# A nanobody against nicotinamidase

The binder covers a surface of nicotinamidase made mostly of loops, where a pocket lined with aromatic and other nonpolar side chains lies among polar and acidic patches.

Target sequence: MSTSTHPIDTPTHRALLIVDVQPTFCEGGSLPVAGGNDVAHAVASFASLHRDHYDTLVTTQDWHVDPGDHFSDEPDFVDSWPPHGVAGTEEAELHPALSELYPEVTVKKGMHAAAYSGFEAVDGDDRPLAAILREYEITDVDVVGLAESHCVKATALDAVREGLTVRVLTDLTAPVTPEQGEAARAELAAAGVQLIPSSQVAQEPSGQVPGGAPGKSSGKTVREGAGEG

Starting nanobody: QVQLQESGGGLVQAGGSLRLSCAASGSDVIFNIMGWYRQAPGKLRELVAAIDVNGITKYADSVKGRFTISRDNAKNTVYLQMNSLKAEDTAVYYCNAVVMFMYDKEEYWGQGTQVTVSS

Computed backbone of the complex, before any changes:
């Protein structure tokens, strides 16, 4: 894909934003989304196979330190509910399917207040996601993860507000309900977010050169191992 | 669109038993909470029992030890086994199902099934 032929074009730098792919939001978790485990596995496979399409992989996590009155070990199921995404639990960690991914950036949100968008998240040095993306000179983002209707939508809309060119890879998301998914897609499209299948990305030329230096390991098309020049 | 259909209500003598069922249909949705409420004439609707997707339960004090809630996630169905029924259990029983994600929820209600306990 080409963005421009002008001599002083700004280069395209793309990040993959993997939103809230955590056991808590998958089947068997505290707040399961139908298809959540399938999304986790599909995201892991896609990111591994197409790593070289992205300058930066980013994960976000919902990470509650103080659940407040909303959560209770003895919920009444009217005003209080079982906890989810509690900091330090396995349920709040990234889904095991992502264990071999090693993202360059991990940010956490929802520690002391409700947060849907990954742009409300910070890394271990309290740097907000927007600042991190600017440091990496990111111009474009592809957004995947859970849930399409909530955190994915909110993150993608905030990315537009940050001036980024935004795509949501629709086969790598799942909505909480089908109706909420339809509403989210309409809102995303109206805001200028492109809604595409991940297969479209797989057909695009890689923006990065696989390593020719000793010891490099990269994402690959079909036969790529560690590259040696 | 989600629809909830209760069954199993009816007339029963005090000390008897009934089993209520509620099946959800109409959408591929995971319900975080399914449960039963009841309402007698002139009274507010009250929680009888609830069960989350992972089997955590809550019972009203008035039914503990007599009622048992269970669910079949594959069938999107919740059950209420009501034993040792008393006249005070007479009410319309409503199925409730809740879809919850983080700080957002949607609730669905059945039309209700009458339970009448005769002395």
């Amino acid at each position: 894909m080409s963005t421009s032929t002008h001599p002083i074009d700004t280069p395209t730098h793309r990040a993959l934003l993997i939103v809230d792919v955590q056991p808590t939001f998958c089947e068997g978790g505290s707040l399961p989304v139908a298809g959540g485990n399938d999304v986790a596995h599909a995201v892991a496979s896609f990111a591994s196979l197409h790593r070289d399409h992205y300058d930066t992989l980013v994960t976000t996590q919902d990470w509650h330190v103080d659940p407040g009155d909303h959560f209770s070990d003895e919920p009444d199921f009217v005003d209080s509910w079982p906890p989810h995404g509690v900091a330090g639990t396995e349920e709040a960690e990234l889904h095991p399917a992502l264990s071999e991914l090693y993202p360059e950036v991990t940010v956490k949100k929802g520690m002391h207040a409700a947060a849907y968008s990954g742009f409300e998240a910070v890394d271990g040095d309290d740097r907000p996601l927007a600042a991190i993306l600017r440091e990496y000179e990111i111009t474009d983002v592809d957004v995947v993860g859970l849930a399409e209707s909530h955190c994915v939508k909110a993150t993608a809309l905030d990315a537009v507000r940050e001036g980024l060119t935004v795509r949501v890879l629709t086969d790598l998301t799942a909505p909480v309900t089908p109706e909420q998914g339809e509403a989210a897609r309409a809102e995303l499209a109206a805001a200028g977010v492109q809604l595409i299948p991940s297969s479209q990305v797989a057909q695009e030329p890689s923006g990065q050169v696989p390593g020719g230096a000793p010891g490099k390991s990269s994402g690959k098309t079909v036969r790529e191992g560690a590259g040696e020049g | 669109q989600v629809q909830l259909q209760e069954s199993g209500g009816g007339l029963v003598q005090a000390g008897g038993s009934l089993r209520l069922s509620c099946a959800a249909s109409g959408s591929d949705v995971i319900f975080n909470i399914m449960g039963w409420y009841r309402q007698a004439p002139g009274k507010l609707r009250e929680l009888v029992a609830a069960i989350d997707v992972n089997g955590i339960t809550k019972y009203a004090d008035s039914v503990k030890g007599r009622f048992t809630i269970s669910r079949d996630n594959a069938k999107n169905t919740v059950y209420l086994q009501m034993n040792s029924l008393k006249a005070e259990d007479t009410a319309v029983y409503y199925c409730n199902a809740v879809v919850m994600f983080m700080y957002d929820k949607e609730e669905y209600w059945g039309q209700g099934t009458q339970v009448t306990v005769s002395s």

All structures and binding effects described here come from computation rather than experiment. Residues are numbered sequentially along each chain, not by an antibody scheme. Each variant is built from and compared with the template, the best design so far.

## CDR2 and its neighbours

Is binding gained or reduced with N54R?

Prediction: Gained. In CDR2, Asn54 hydrogen-bonds to the backbone of target Gly29. Arg54 instead lies along Gly29 and Ser30 and forms a salt bridge with target Glu91, so its length and positive charge probably both help. Elsewhere, binder Ile56 meets target Pro82, and binder Glu106 hydrogen-bonds to target Gln180. This variant becomes the template.

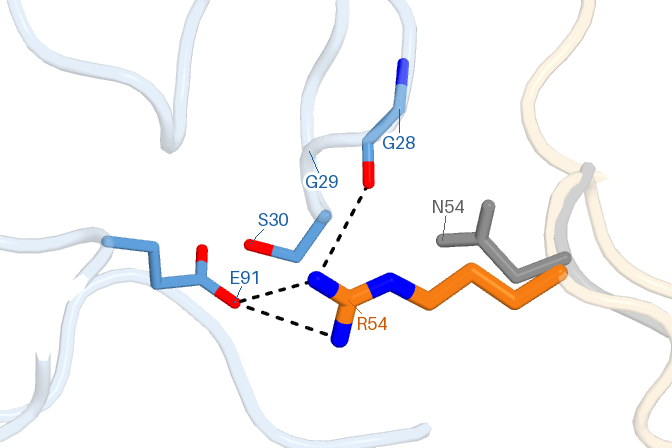
N54R beside Gly29, Ser30 and Glu91, with the old side chain gray, the new one orange and target residues blue. These views use one predicted model apiece and draw its polar contacts as dashes; some don't hold up in repeat predictions, and the text doesn't count them.

Is complex formation favoured or disfavoured by S27V, A50I and V53M?

Prediction: Disfavoured. In CDR2, Ile50 and Met53 still meet target Phe77 and Pro32, respectively, while CDR1 position 27 stays peripheral. Other CDR1 contacts shift: Phe31 gains target Glu27, Pro32 and Ala34, but Val29 loses target Thr177, and Ile30 loses Pro32 and Val33. The added bulk may displace the loop, though no single change can be blamed.

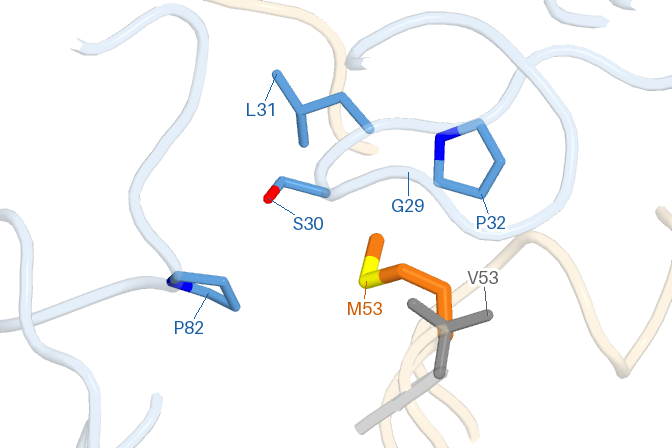
V53M near target Leu31, Pro32 and Pro82.

Do D52L, R54S and M102F reduce binding to the target?

Prediction: Yes, sharply. The variant cannot be placed reliably on the target, so its contacts are unknown. In the template, Asp52 rests against target Phe77, Arg54 pairs with target Glu91, and CDR3's Met102 fits among target Phe25, Tyr116 and Cys151. Serine cannot make that salt bridge, and a rigid phenylalanine may fit poorly where methionine can bend.

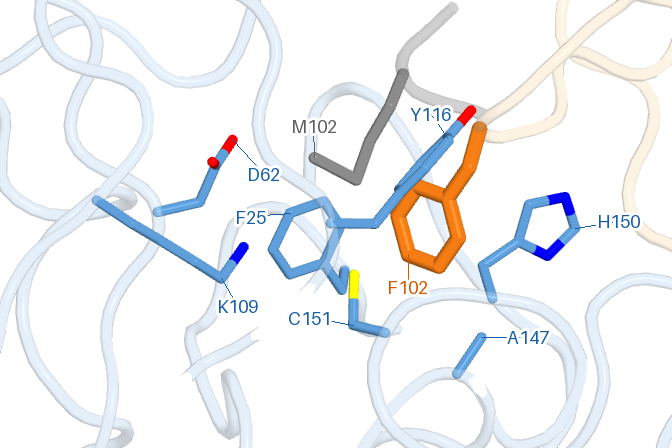
M102F laid onto the template's pose, near target Phe25, Tyr116 and Cys151.

How would D52I and R54S alter the binder's engagement with the target?

Prediction: They weaken it greatly. Ile52 keeps the contact with target Phe77, but Ser54 finds no lasting partner, and binder Ile56 loses target Pro82. Losing the Glu91 salt bridge is a plausible cause, although replacing Asp52 with a nonpolar residue may also cost something.

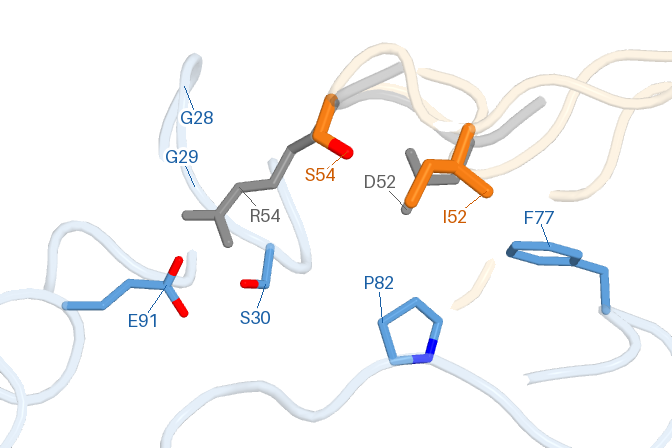
D52I and R54S near target Gly29, Phe77, Pro82 and Glu91.

## The CDR1 and CDR2 edges

What happens to binding if V29T is introduced?

Prediction: It stays about the same. Threonine resembles valine in size and branching, and this CDR1 residue still rests on target Thr177, suggesting that the spot tolerates a hydroxyl. Binder Tyr103 gains a backbone hydrogen bond to target Tyr116, and binder Lys105 meets target Trp81, without a net benefit. The template keeps Val29.

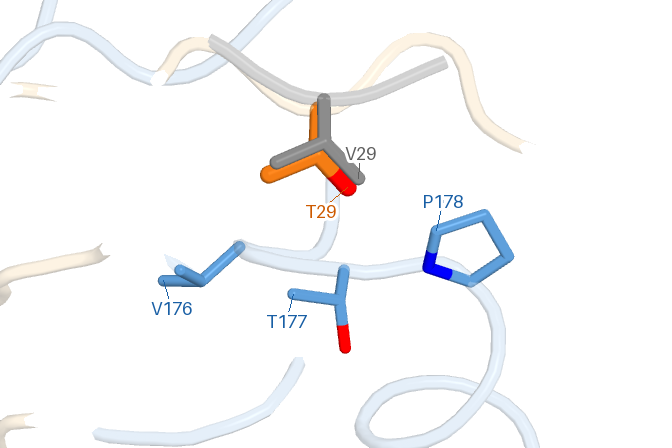
V29T beside target Val176, Thr177 and Pro178.

Is binding gained or reduced with V29I, I30D and M100R?

Prediction: Greatly reduced. Ile29 still meets target Thr177. Ile30 covers target Pro32, Val33 and Ala34, whereas Asp30 loses Val33 and brings a negative charge close to target Glu27. In CDR3, Arg100 retains methionine's contact with target Trp81 but loses Leu31. Charge repulsion and poorer nonpolar packing may both contribute.

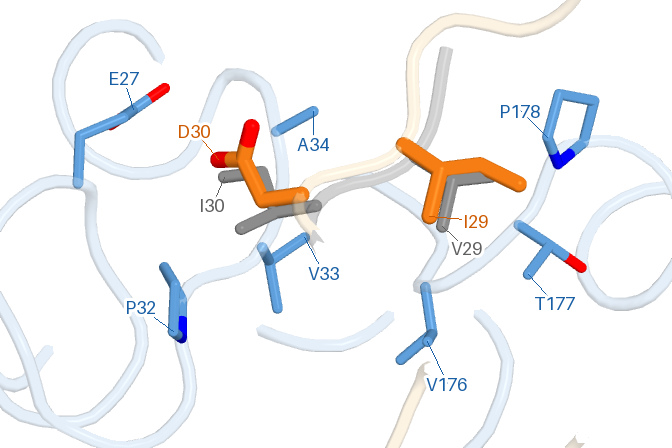
I30D and V29I near target Glu27, Pro32, Val33, Ala34 and Thr177.

Is complex formation favoured or disfavoured by I30R, I33R and E106R?

Prediction: Strongly disfavoured. No dependable binding arrangement emerges. The changes remove CDR1's Ile30 from the target's Pro32 patch, its Ile33 from target Phe77 and Trp81, and CDR3's Glu106 from target Gln180. Long, charged arginines probably suit the two nonpolar sites poorly, but their effects are not separated.

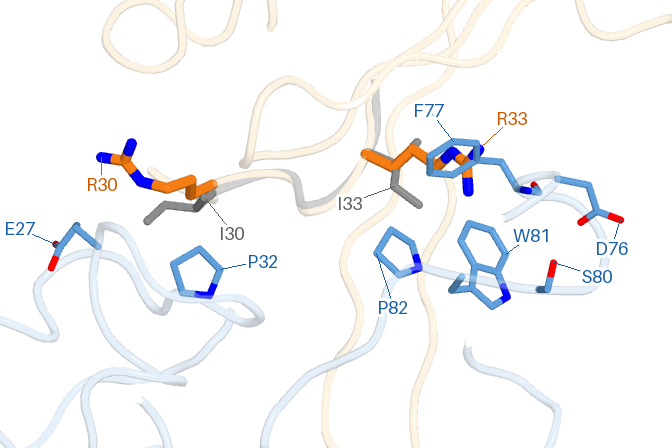
I30R and I33R laid onto the template's pose, near target Pro32, Phe77 and Trp81.

Do R54K and K58R reduce binding to the target?

Prediction: No, binding holds. Lys54 loses target Ser30 but preserves the Gly29 contact and the Glu91 salt bridge. Also in CDR2, Arg58 adds target Asp76 to the existing Phe77 contact. Either long, positive side chain seems workable at these positions, and the template stays as it is.

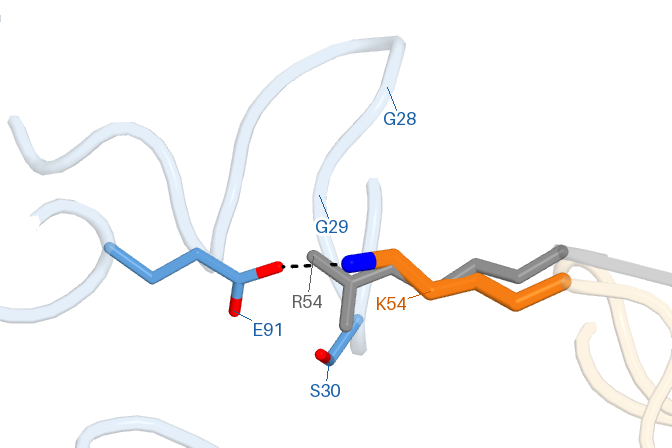
R54K beside target Gly29, Ser30 and Glu91.

## CDR3 and the pocket

How would R54N and F101V alter the binder's engagement with the target?

Prediction: They weaken it greatly. Asn54 only grazes the target's Gly28–Ser30 loop and lacks the salt bridge. Phe101 fills a pocket formed by target Phe25, Val33, Ala147, His150, Cys151 and Val176. Of these, Val101 keeps just His150 and Val176, though it adds a backbone hydrogen bond to target Tyr116. Binder Asp104 also loses its hydrogen bond to His150. An underfilled pocket probably compounds the cost of undoing N54R.

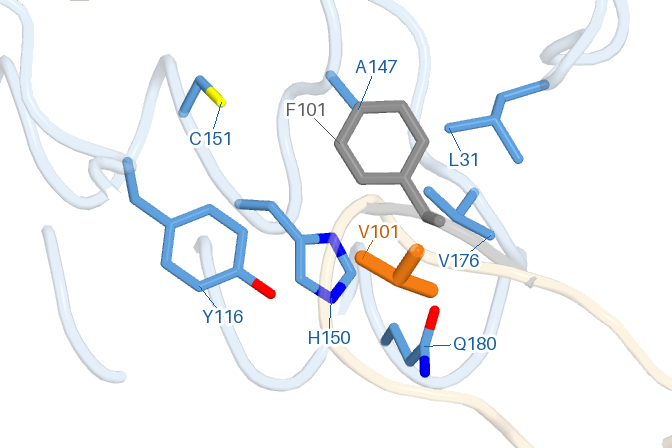
F101V among target Ala147, His150, Cys151 and Val176.

What happens to binding with V29T, Y103D and E106I?

Prediction: It increases. In CDR3, Tyr103 lies against target Ala114 and Tyr116, whereas the smaller Asp103 hydrogen-bonds to Tyr116. Ile106 gives up glutamate's hydrogen bond to target Gln180, but binder Asp104 picks up that partner, and binder Lys105 meets target Trp81. Thr29 only brushes the target. Since V29T alone makes little difference, the rearranged CDR3 hydrogen bonds are the likelier explanation. All three changes enter the template.

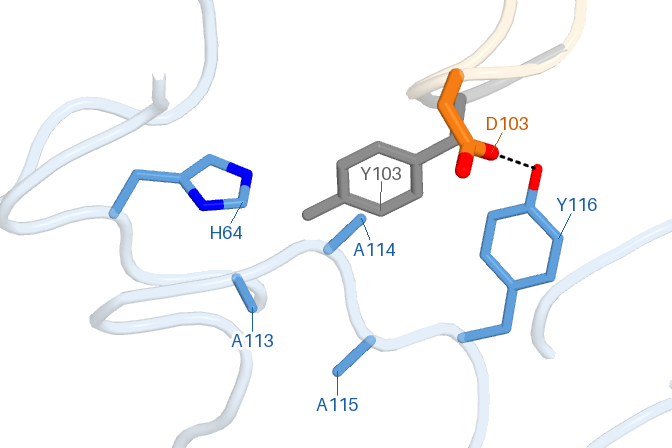
Y103D near target His64, Ala114 and Tyr116.

Is binding gained or reduced with I33L, F101W and I106T?

Prediction: Reduced. Leu33 still meets target Phe77 and Trp81, and position 106 remains marginal. Trp101 keeps all of phenylalanine's partners and adds target Tyr116 and Leu146. These contacts do not explain the decline, though the larger ring may crowd the pocket, or leucine's shape may fit less well.

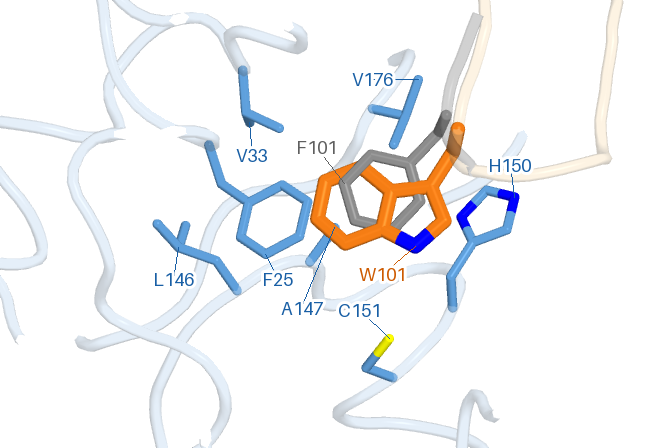
F101W among target Phe25, Leu146, His150, Cys151 and Val176.

## Where CDR1 and CDR3 meet the target

Is complex formation favoured or disfavoured by T29R and I106T?

Prediction: Favoured. Where Thr29 skims target Val176 to Pro178, Arg29 lies against Thr177 and reaches target Glu179 to form a salt bridge. Binder Asp28 gains target Pro178, and binder Lys58 gains target Asp76. Position 106 makes little contact either way, so the new charge pair is the more plausible cause. Both changes join the template.

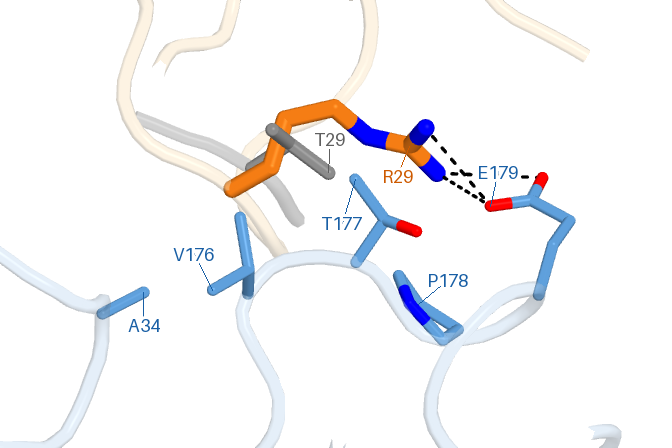
T29R beside target Thr177, Pro178 and Glu179.

Do M100Q and T106I reduce binding to the target?

Prediction: No, binding is about the same. Gln100 retains methionine's contact with target Leu31 but loses Trp81, while Ile106 only grazes target Thr177 and Gln180. Position 100 appears to tolerate a neutral polar side chain of similar length. Neither change is kept.

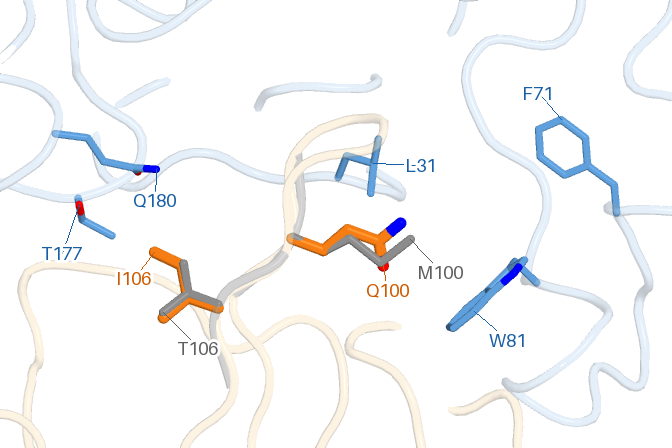
M100Q and T106I near target Leu31, Trp81, Thr177 and Gln180.

How would R29V and D103Y alter the binder's engagement with the target?

Prediction: They weaken it. Val29 keeps target Thr177 but cannot form the Glu179 salt bridge, although the backbone of binder Gln1 now hydrogen-bonds to that glutamate. Tyr103 exchanges the hydrogen bond to target Tyr116 for packing against His64 and Ala114. Restoring both starting residues suggests that at least one of the lost polar interactions matters.

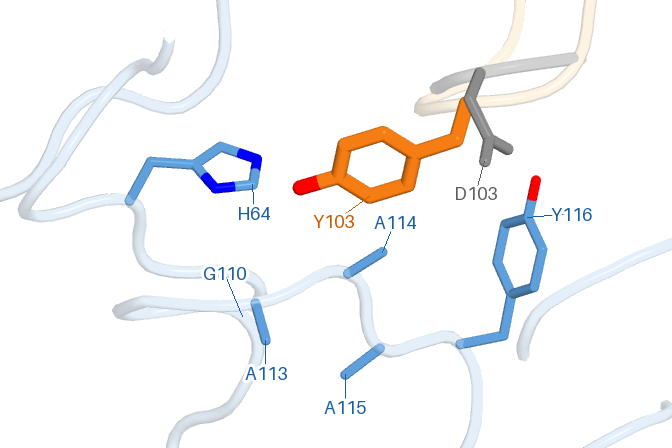
D103Y near target His64, Ala114 and Tyr116.

What happens to binding if M102R is introduced?

Prediction: It decreases. Met102 contacts target Phe25, Asp62, Tyr116 and Cys151. Arg102 forms a salt bridge with Asp62 and a hydrogen bond to target His64, but loses Phe25 and Cys151 and approaches the positively charged target Lys109. Repulsion and lost packing apparently outweigh the new bonds.

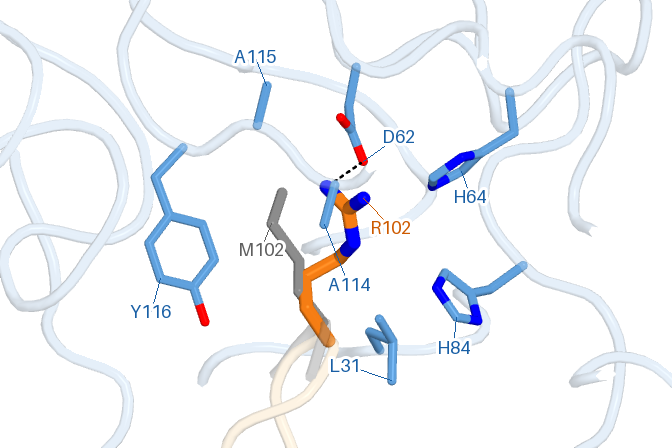
M102R near target Asp62, His64 and Tyr116.

## What this target wants from a binder

The best design is the T29R and I106T variant, with far better predicted binding than the starting nanobody and a confidently modelled interface. Relative to the start, it carries V29R, N54R, Y103D and E106T.

Final nanobody: QVQLQESGGGLVQAGGSLRLSCAASGSDRIFNIMGWYRQAPGKLRELVAAIDVRGITKYADSVKGRFTISRDNAKNTVYLQMNSLKAEDTAVYYCNAVVMFMDDKTEYWGQGTQVTVSS

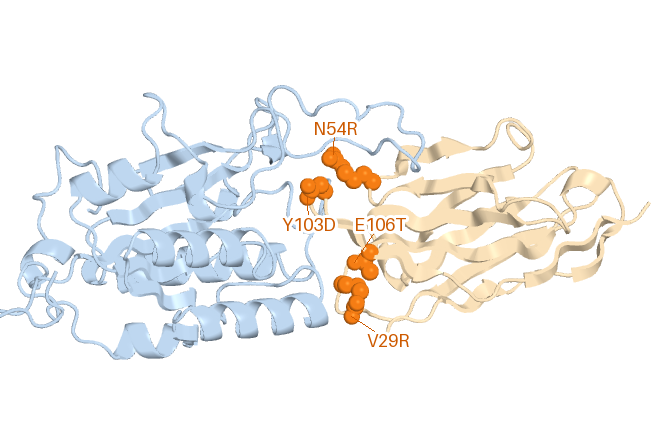
The whole final complex, with the target pale blue, the binder pale orange and the side chains that differ from the start as orange spheres.

The predictions favour a nonpolar core flanked by well-placed charges. Binder Phe101 fills the pocket, flexible Met102 sits beside it, Ile30 covers target Pro32 to Ala34, and Ile33 meets target Phe77 and Trp81. At the edges, they favour arginine or lysine at binder position 54 for target Glu91, and arginine at 29 for target Glu179. Binder Asp103 and Asp104 supply hydrogen bonds to target Tyr116, His150 and Gln180. Positions 58, 100 and 106 seem to allow some variation.

The predictions argue against arginine at binder position 102, despite its salt bridge. Less certainly, because these changes come in combinations, they also discourage charges at 30 and 33, nonpolar replacements for Asp52, short side chains at 54, and shrinking or enlarging Phe101.